# Editing a nanobody against a bacterial SnoaL-like domain

An asparagine on a strand of the target, a bacterial SnoaL-like domain-containing protein, lies at the heart of this site. A tyrosine and an arginine of the starting nanobody hydrogen-bond to it, and a leucine rests against it. All structures and binding effects here are predictions from modelled interfaces, and none is measured.

Target: MTTQTAIKNKTSIKAFFKALENENIDTIVDLFAEDAKHINPYHSGIFPEGATTKEGIRNYWTPVFPNFDGMHFSIEELYAMEDPNIIFVKYTGTINLKNNAGIYSNNYYSTFKFDNTGKIKEYVEIFNPIVAARGFGLLDKIK

Starting nanobody: DVQLQASGGGSVQAGGSLRLSCVASQNISRFKALGWYRQVPGSQRERVALILGDSIKYAGSVEGRFTISRDNAKNSIYLQMNNLKPEDSAVYYCRAADRRVYWGQGTQVTVSS

Folding the sequences together gives this model.
Amino acid sequence: MTTQTAIKNKTSIKAFFKALENENIDTIVDLFAEDAKHINPYHSGIFPEGATTKEGIRNYWTPVFPNFDGMHFSIEELYAMEDPNIIFVKYTGTINLKNNAGIYSNNYYSTFKFDNTGKIKEYVEIFNPIVAARGFGLLDKIK
Amino acid sequence: DVQLQASGGGSVQAGGSLRLSCVASQNISRFKALGWYRQVPGSQRERVALILGDSIKYAGSVEGRFTISRDNAKNSIYLQMNNLKPEDSAVYYCRAADRRVYWGQGTQVTVSS
Repeated sequence: MTTQTAIKNKTSIKAFFKALENENIDTIVDLFAEDAKHINPYHSGIFPEGATTKEGIRNYWTPVFPNFDGMHFSIEELYAMEDPNIIFVKYTGTINLKNNAGIYSNNYYSTFKFDNTGKIKEYVEIFNPIVAARGFGLLDKIK
Repeated sequence: DVQLQASGGGSVQAGGSLRLSCVASQNISRFKALGWYRQVPGSQRERVALILGDSIKYAGSVEGRFTISRDNAKNSIYLQMNNLKPEDSAVYYCRAADRRVYWGQGTQVTVSS
């Protein structure tokens, strides 16, 4: 595994966040392998557990974007691990919500695992679920 | 508490220009979002322009004609409005947001045919 592999994978991650900011579902889905997984270990029974397959990932994001009126991600740290097909990302996300619901913002930690063709095979998204529940008006779901 | 004072509204002929200003009582660098919204009677406030982190978003109806900017040293947010149309007539509100949302008092823009 080489420095070029890490650079390519980091470039794909930057493209993923840019595609999210642009709400470009086709571009998002194209970055994933056919059998890819999106995993939310801290879904907390309130948020989706994740998605499987390209089409599952499309179906994950399609209903989400209509609620947003502006989205920005700031990558703070982007590290290739000893295996350059595993990338760790520390970032913040900020979303302007529709209907005067204010600003949702959170700190995120994610790992991306790439296959040998440069597609994302596994995306683990870690967010603070209390912050997310507050930001999306779901605190009532946390009893 | 944060106070926002909007100014620069007025009456102008179609095709004209106006520059709105909004002065904050605190450093605007603390806010995650800075923006301009507008409202016509009977409607909800709608986003016109938004600075969100280091990205800028515009409503489709104003893109290419309006420019949002900020001056952190003056704690100020601006909206340069060019090629104004009668449908741009509204009360314009500046907005600053972090976890809380703060609104200015509004400034009237009236564009005549």

Numbering is sequential along each chain and follows no antibody scheme. The asparagine is target N96. Each variant is built on and compared with the reference, the best design so far, which at first is the starting nanobody.

## L52→F

Binder L52, in CDR2, packs against target G70, M71, H72 and T94. The L52→F substitution is predicted to reduce affinity sharply. No reliable pose emerges, possibly because a rigid aromatic ring cannot fit where the branched leucine lies against the strands. L52 stays.

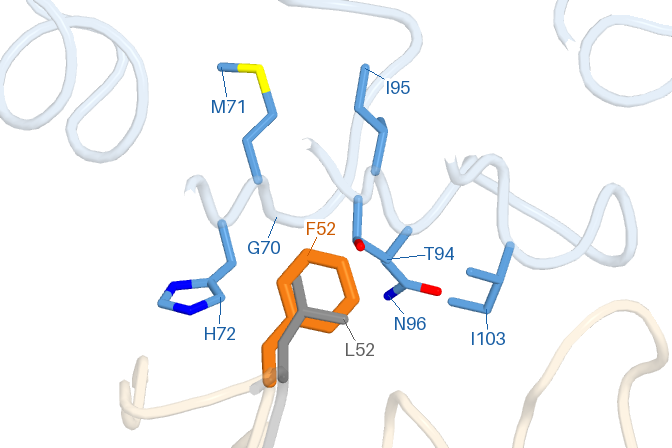
L52→F near target G70, M71, H72 and T94, with the old side chain gray, the new one orange and target residues blue. Each close-up shows one of several predicted models, with close polar atoms joined by dashes; a bond that most other predictions lack is treated as absent in the text.

## L52→K

Lysine replaces the same leucine over target G70–H72 and T94. The predicted consequence is much weaker binding. The variant has no dependable placement, and the cost of partly burying a positive charge is a plausible cause. The edit is dropped.

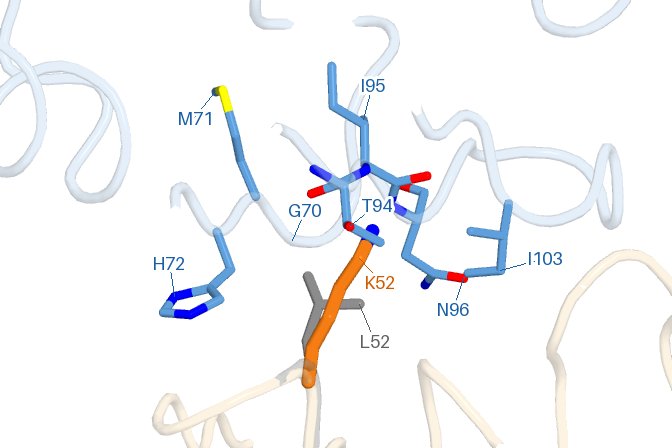
L52→K, laid onto the reference pose, near target G70, M71, H72 and T94.

## L52→D

Aspartate puts a short, acidic side chain in the leucine's place beside target G70–H72. In this variant, the modelled interaction is greatly weakened. The pose is again uncertain. With both charges faring badly, the patch probably favors nonpolar contact, and the reference keeps L52.

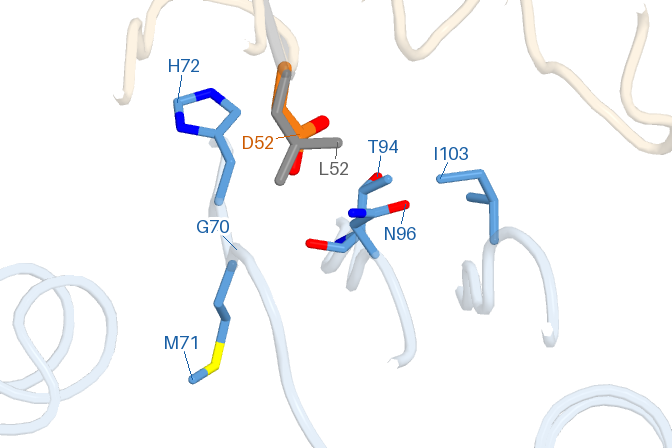
L52→D, laid onto the reference pose, beside target G70, M71, H72 and T94.

## R95→N

Binder R95, in CDR3, hydrogen-bonds to target N96. With asparagine there, predicted affinity falls far below the reference. No convincing complex forms in the model. Asparagine can also donate hydrogen bonds, but it may be too short to reach the target. R95 stays.

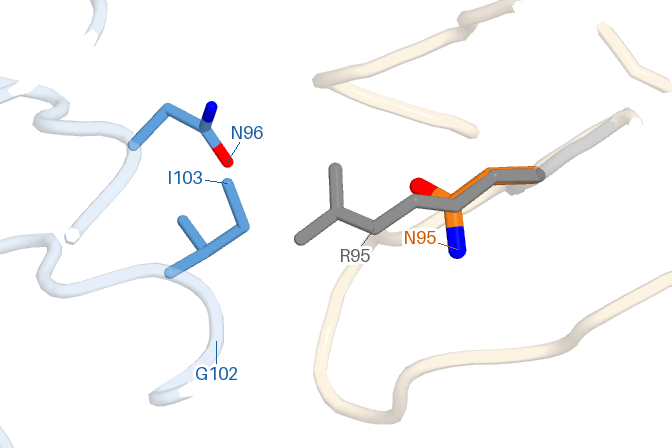
R95→N, laid onto the reference pose, with target N96, G102 and I103.

## S55→L + R95→D

This variant changes binder S55, a CDR2 residue that grazes target H72, together with R95, the partner of target N96. Computed binding is strongly diminished, and the pose is unresolved. Losing the arginine could be enough, as R95→N suggests, but the leucine's share is unknown. Neither edit is kept.

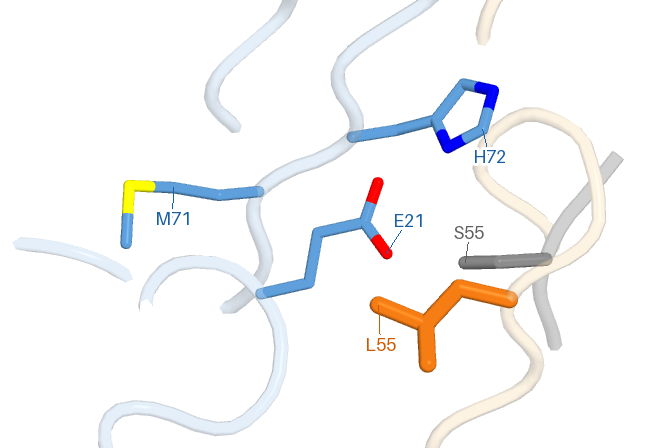
The S55→L edit with target E21, M71 and H72.

## L52→N

Asparagine is close in size to binder L52, which covers target G70–H72 and T94, but it is polar. With L52→N, the binder is expected to bind far less tightly. It finds no settled pose, which suggests that size alone is insufficient and that leucine's hydrocarbon surface matters. The reference is unchanged.

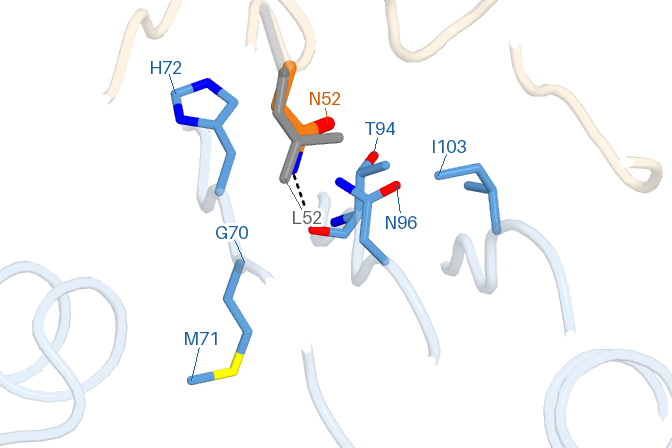
L52→N against target G70, M71, H72 and T94.

## A33→D + S55→A

Binder A33, in CDR1, packs against target I103, while S55 lightly brushes target H72. The paired substitutions are predicted to reduce affinity greatly. There is no trustworthy pose to inspect. A carboxylate beside the nonpolar I103 is a likely liability, though this variant cannot separate the two edits. Both are dropped.

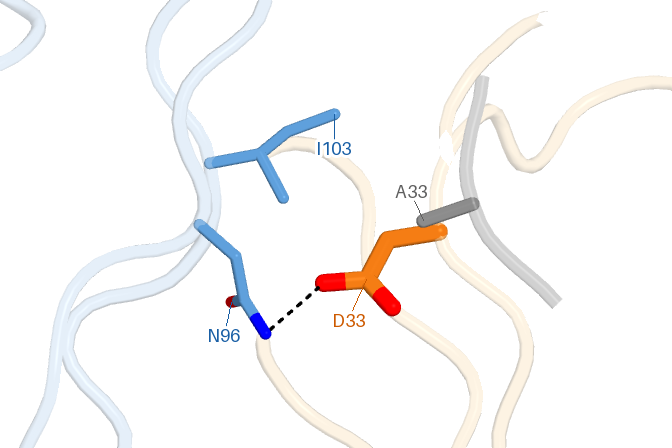
The A33→D edit near target N96 and I103.

## L52→A + D54→E

Alanine trims binder L52 back from target G70–H72 and T94, and glutamate lengthens binder D54, which hydrogen-bonds to target H72. The predicted consequence is severely weakened binding. The complex cannot be placed with confidence. Lost leucine packing would fit the earlier variants, but the glutamate may also contribute. The starting design remains the reference.

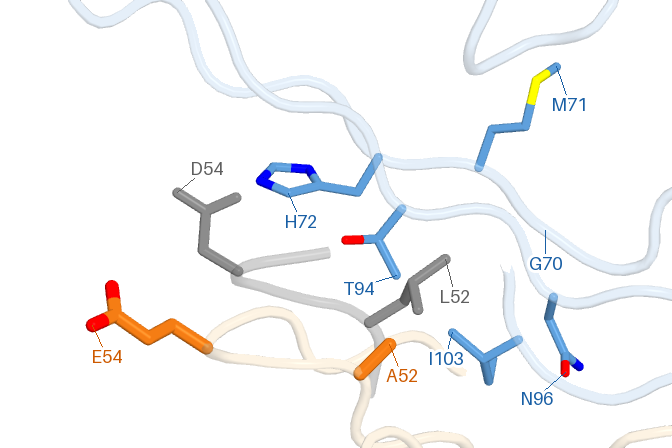
L52→A + D54→E with target G70, M71, H72 and T94.

## V101→I

Binder V101, in CDR3, makes only glancing contact with target N100 and G102. In the V101→I variant, the modelled interaction is strengthened. Isoleucine adds a carbon but touches the same residues just as lightly, so the contacts do not explain the gain. This variant becomes the reference.

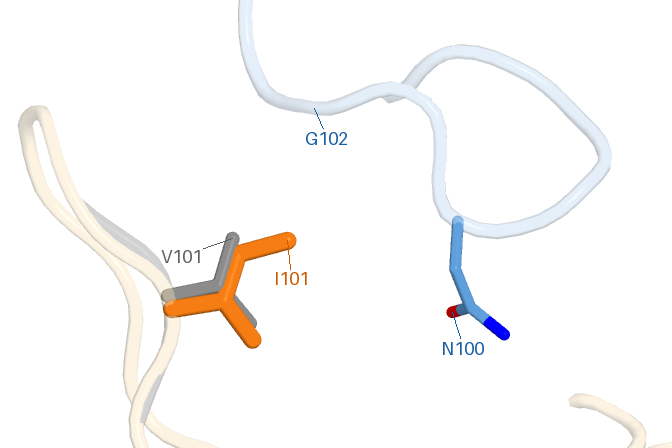
V101→I beside target N100 and G102.

## S55→R + K57→R

Both edits lie in CDR2. In the reference, binder S55 skims target H72, and K57 sits at the edge of target D69 and G70. With the two arginines, predicted affinity improves on the reference.

Binder R55 reaches a target helix, where it packs on E21, forms a salt bridge with it, and hydrogen-bonds to its backbone and to N22. It also comes near the like-charged target K18. Binder R57 packs on target D69 and G70 and forms a salt bridge with D69.

Elsewhere, binder Y37 now packs on target A101, and binder R95 gains hydrogen bonds to the backbone of target A101 and G102, while binder A33 loses its packing on target I103. Long cationic side chains plausibly suit the acidic E21 and D69, but neither edit can be credited alone. Both are carried forward.

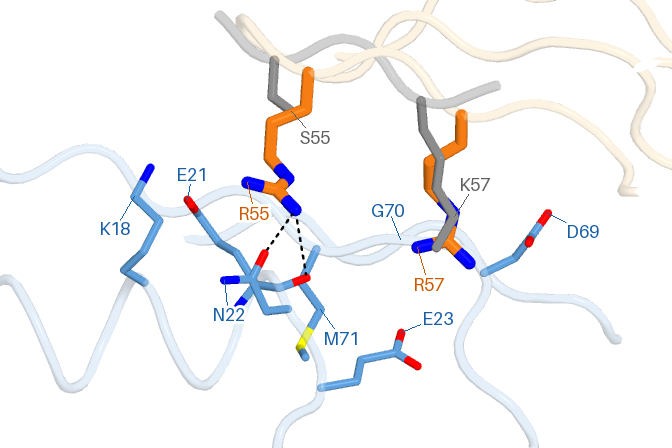
S55→R + K57→R with target K18, E21, N22, D69 and G70.

## G53→S + I101→T

Binder G53, in CDR2, is just within reach of target H72, and binder I101 by now packs against target G102 and I103. Computed binding is strongly diminished by this pair of edits.

The serine packs on H72, but the threonine only grazes G102. Binder Y37 loses its packing on target A101, and binder R95 loses its backbone hydrogen bonds. The smaller, more polar threonine may no longer brace the target loop, although the serine cannot be excluded as a cause. Neither edit is kept.

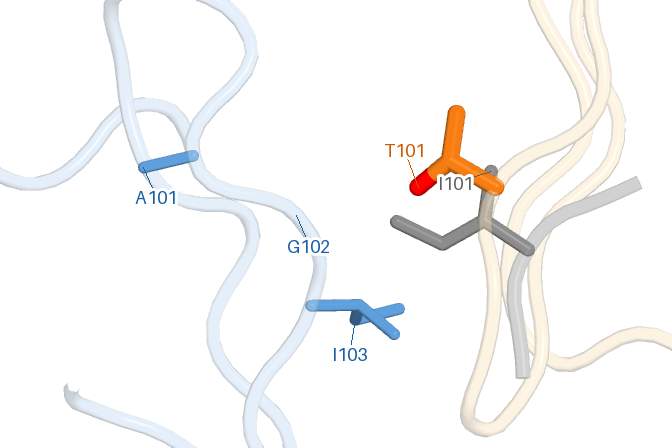
The I101→T edit with target A101, G102 and I103.

## R99→A

Binder R99, in CDR3, has only a marginal contact with target V131. With R99→A, the binder is expected to bind about as tightly as before. Alanine makes no persistent target contact, so the position appears peripheral. The reference keeps R99.

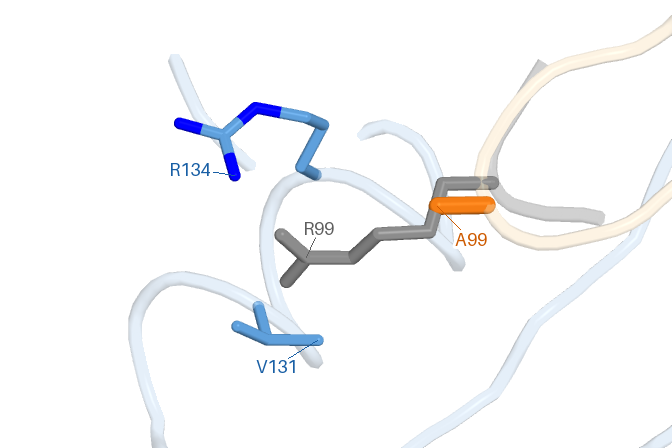
R99→A near target V131 and R134.

## G53→F

Phenylalanine adds a ring at binder G53, which has no side chain and scarcely meets target H72. The substitution is predicted to enhance affinity. F53 packs on target H72 and T94, while binder L52 gives up its T94 contact and binder K32 regains a hydrogen bond to target S105. The ring probably covers surface that glycine leaves open, with room that seems lacking at position 52. This variant becomes the reference.

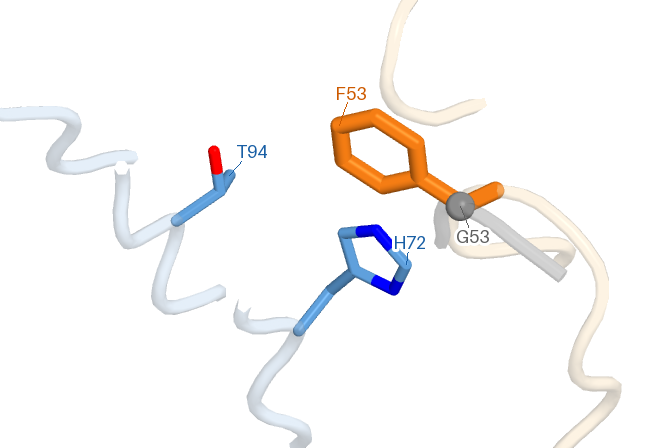
G53→F with target H72 and T94.

## D54→H

Binder D54, which hydrogen-bonds to target H72 in the starting design, only brushes it in the current reference. The predicted consequence of D54→H is roughly preserved binding. The histidine touches H72 just as faintly, suggesting that this position now contributes little. D54 stays.

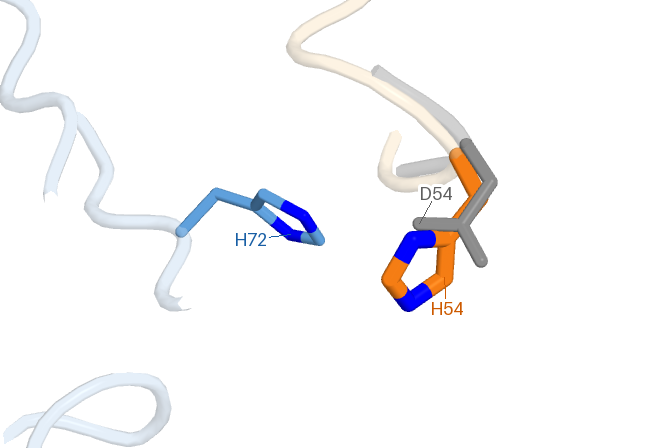
D54→H next to target H72.

## R95→I

Binder R95 now hydrogen-bonds to target N96 and to the backbone of target A101 and G102. In the R95→I variant, the modelled interaction is greatly weakened, and no reliable pose remains. Isoleucine's side chain cannot form hydrogen bonds. Taken with R95→N, this suggests that the site needs both arginine's reach and its donor groups. R95 stays.

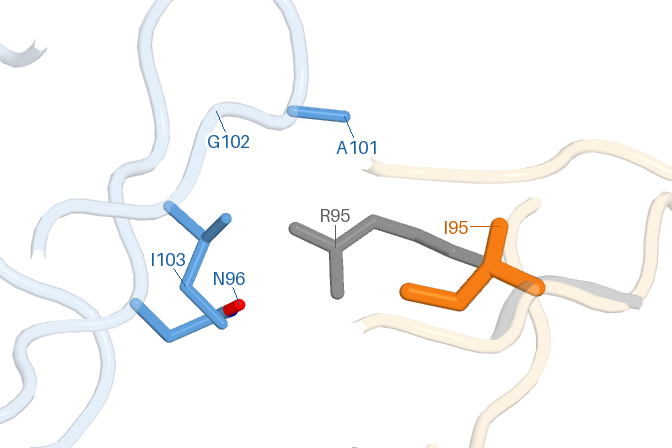
R95→I, laid onto the reference pose, with target N96, A101, G102 and I103.

## R57→N

Binder R57 lies against target D69 and G70 and pairs its charge with D69. With asparagine there, predicted affinity drops far below the reference. N57 merely skims G70, and the salt bridge is gone. Binder Y37 and R95 also lose their contacts with the A101–G102 stretch of the target, so the arginine may help hold the whole nanobody in position. R57 stays.

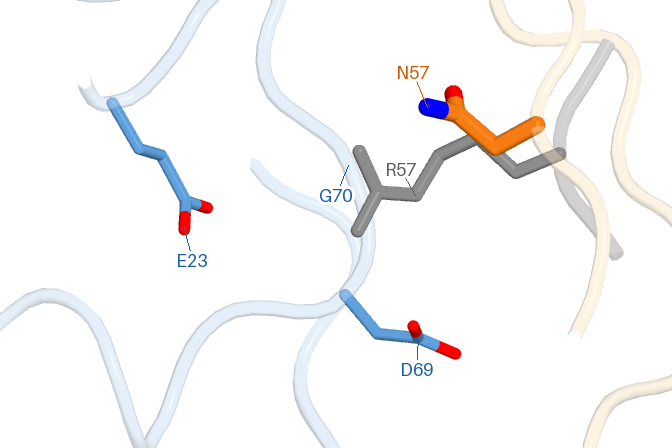
R57→N with target E23, D69 and G70.

## L50→N + L52→Y

Binder L50, in CDR2, packs on target N96, and L52 packs on target G70, M71 and H72. Computed binding is strongly diminished when both are replaced. No credible pose results. Tyrosine may fit as poorly as phenylalanine at position 52, and asparagine removes nonpolar surface at 50, but their effects cannot be separated. Both edits are dropped.

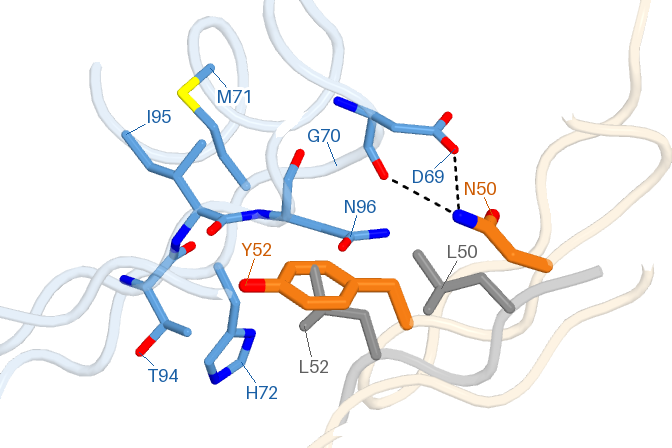
L50→N + L52→Y with target G70, M71, H72, T94 and N96.

## The final design

The best design overall carries G53→F + S55→R + K57→R + V101→I. It is predicted to bind far better than the starting nanobody, and its interface is modelled with confidence.

Final nanobody: DVQLQASGGGSVQAGGSLRLSCVASQNISRFKALGWYRQVPGSQRERVALILFDRIRYAGSVEGRFTISRDNAKNSIYLQMNNLKPEDSAVYYCRAADRRIYWGQGTQVTVSS

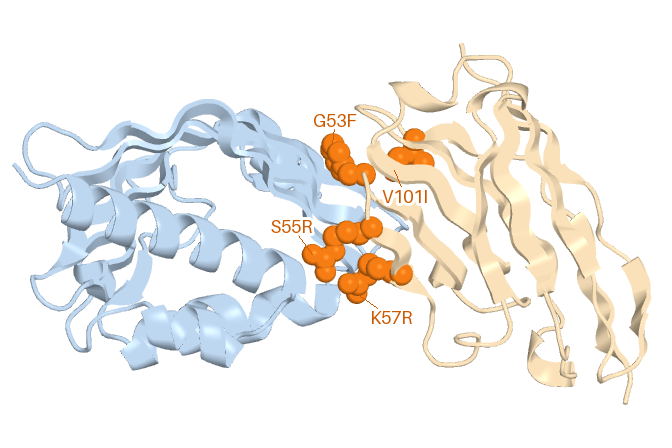
The whole final complex, with the target pale blue, the binder pale orange and side chains that differ from the start as orange spheres.

## What this target wants from a binder

The predictions favor nonpolar packing on the target's strands. Binder position 52 needs leucine against target G70–H72, since every charged, polar, smaller or aromatic replacement tried, alone or paired, fares far worse. An aromatic ring is favored next door at 53, over target H72 and T94.

Around target N96, the predictions favor arginine at binder position 95, long enough to bond to both N96 and the backbone of target A101 and G102. Binder Y37 and L50 also contact N96, though neither is tested alone. Isoleucine at binder position 101 suits target G102 and I103.

The target's acidic residues favor long, positive side chains. Binder R57 and framework R47 pair with target D69, and binder R55 pairs with target E21, although its separate benefit is untested.

The changes to avoid are replacing binder L52 and shortening R57 or R95. Aspartate at binder position 33 and threonine at 101 are suspect, but only from paired edits. Binder positions 54 and 99 tolerate the single edits tried, with no predicted gain.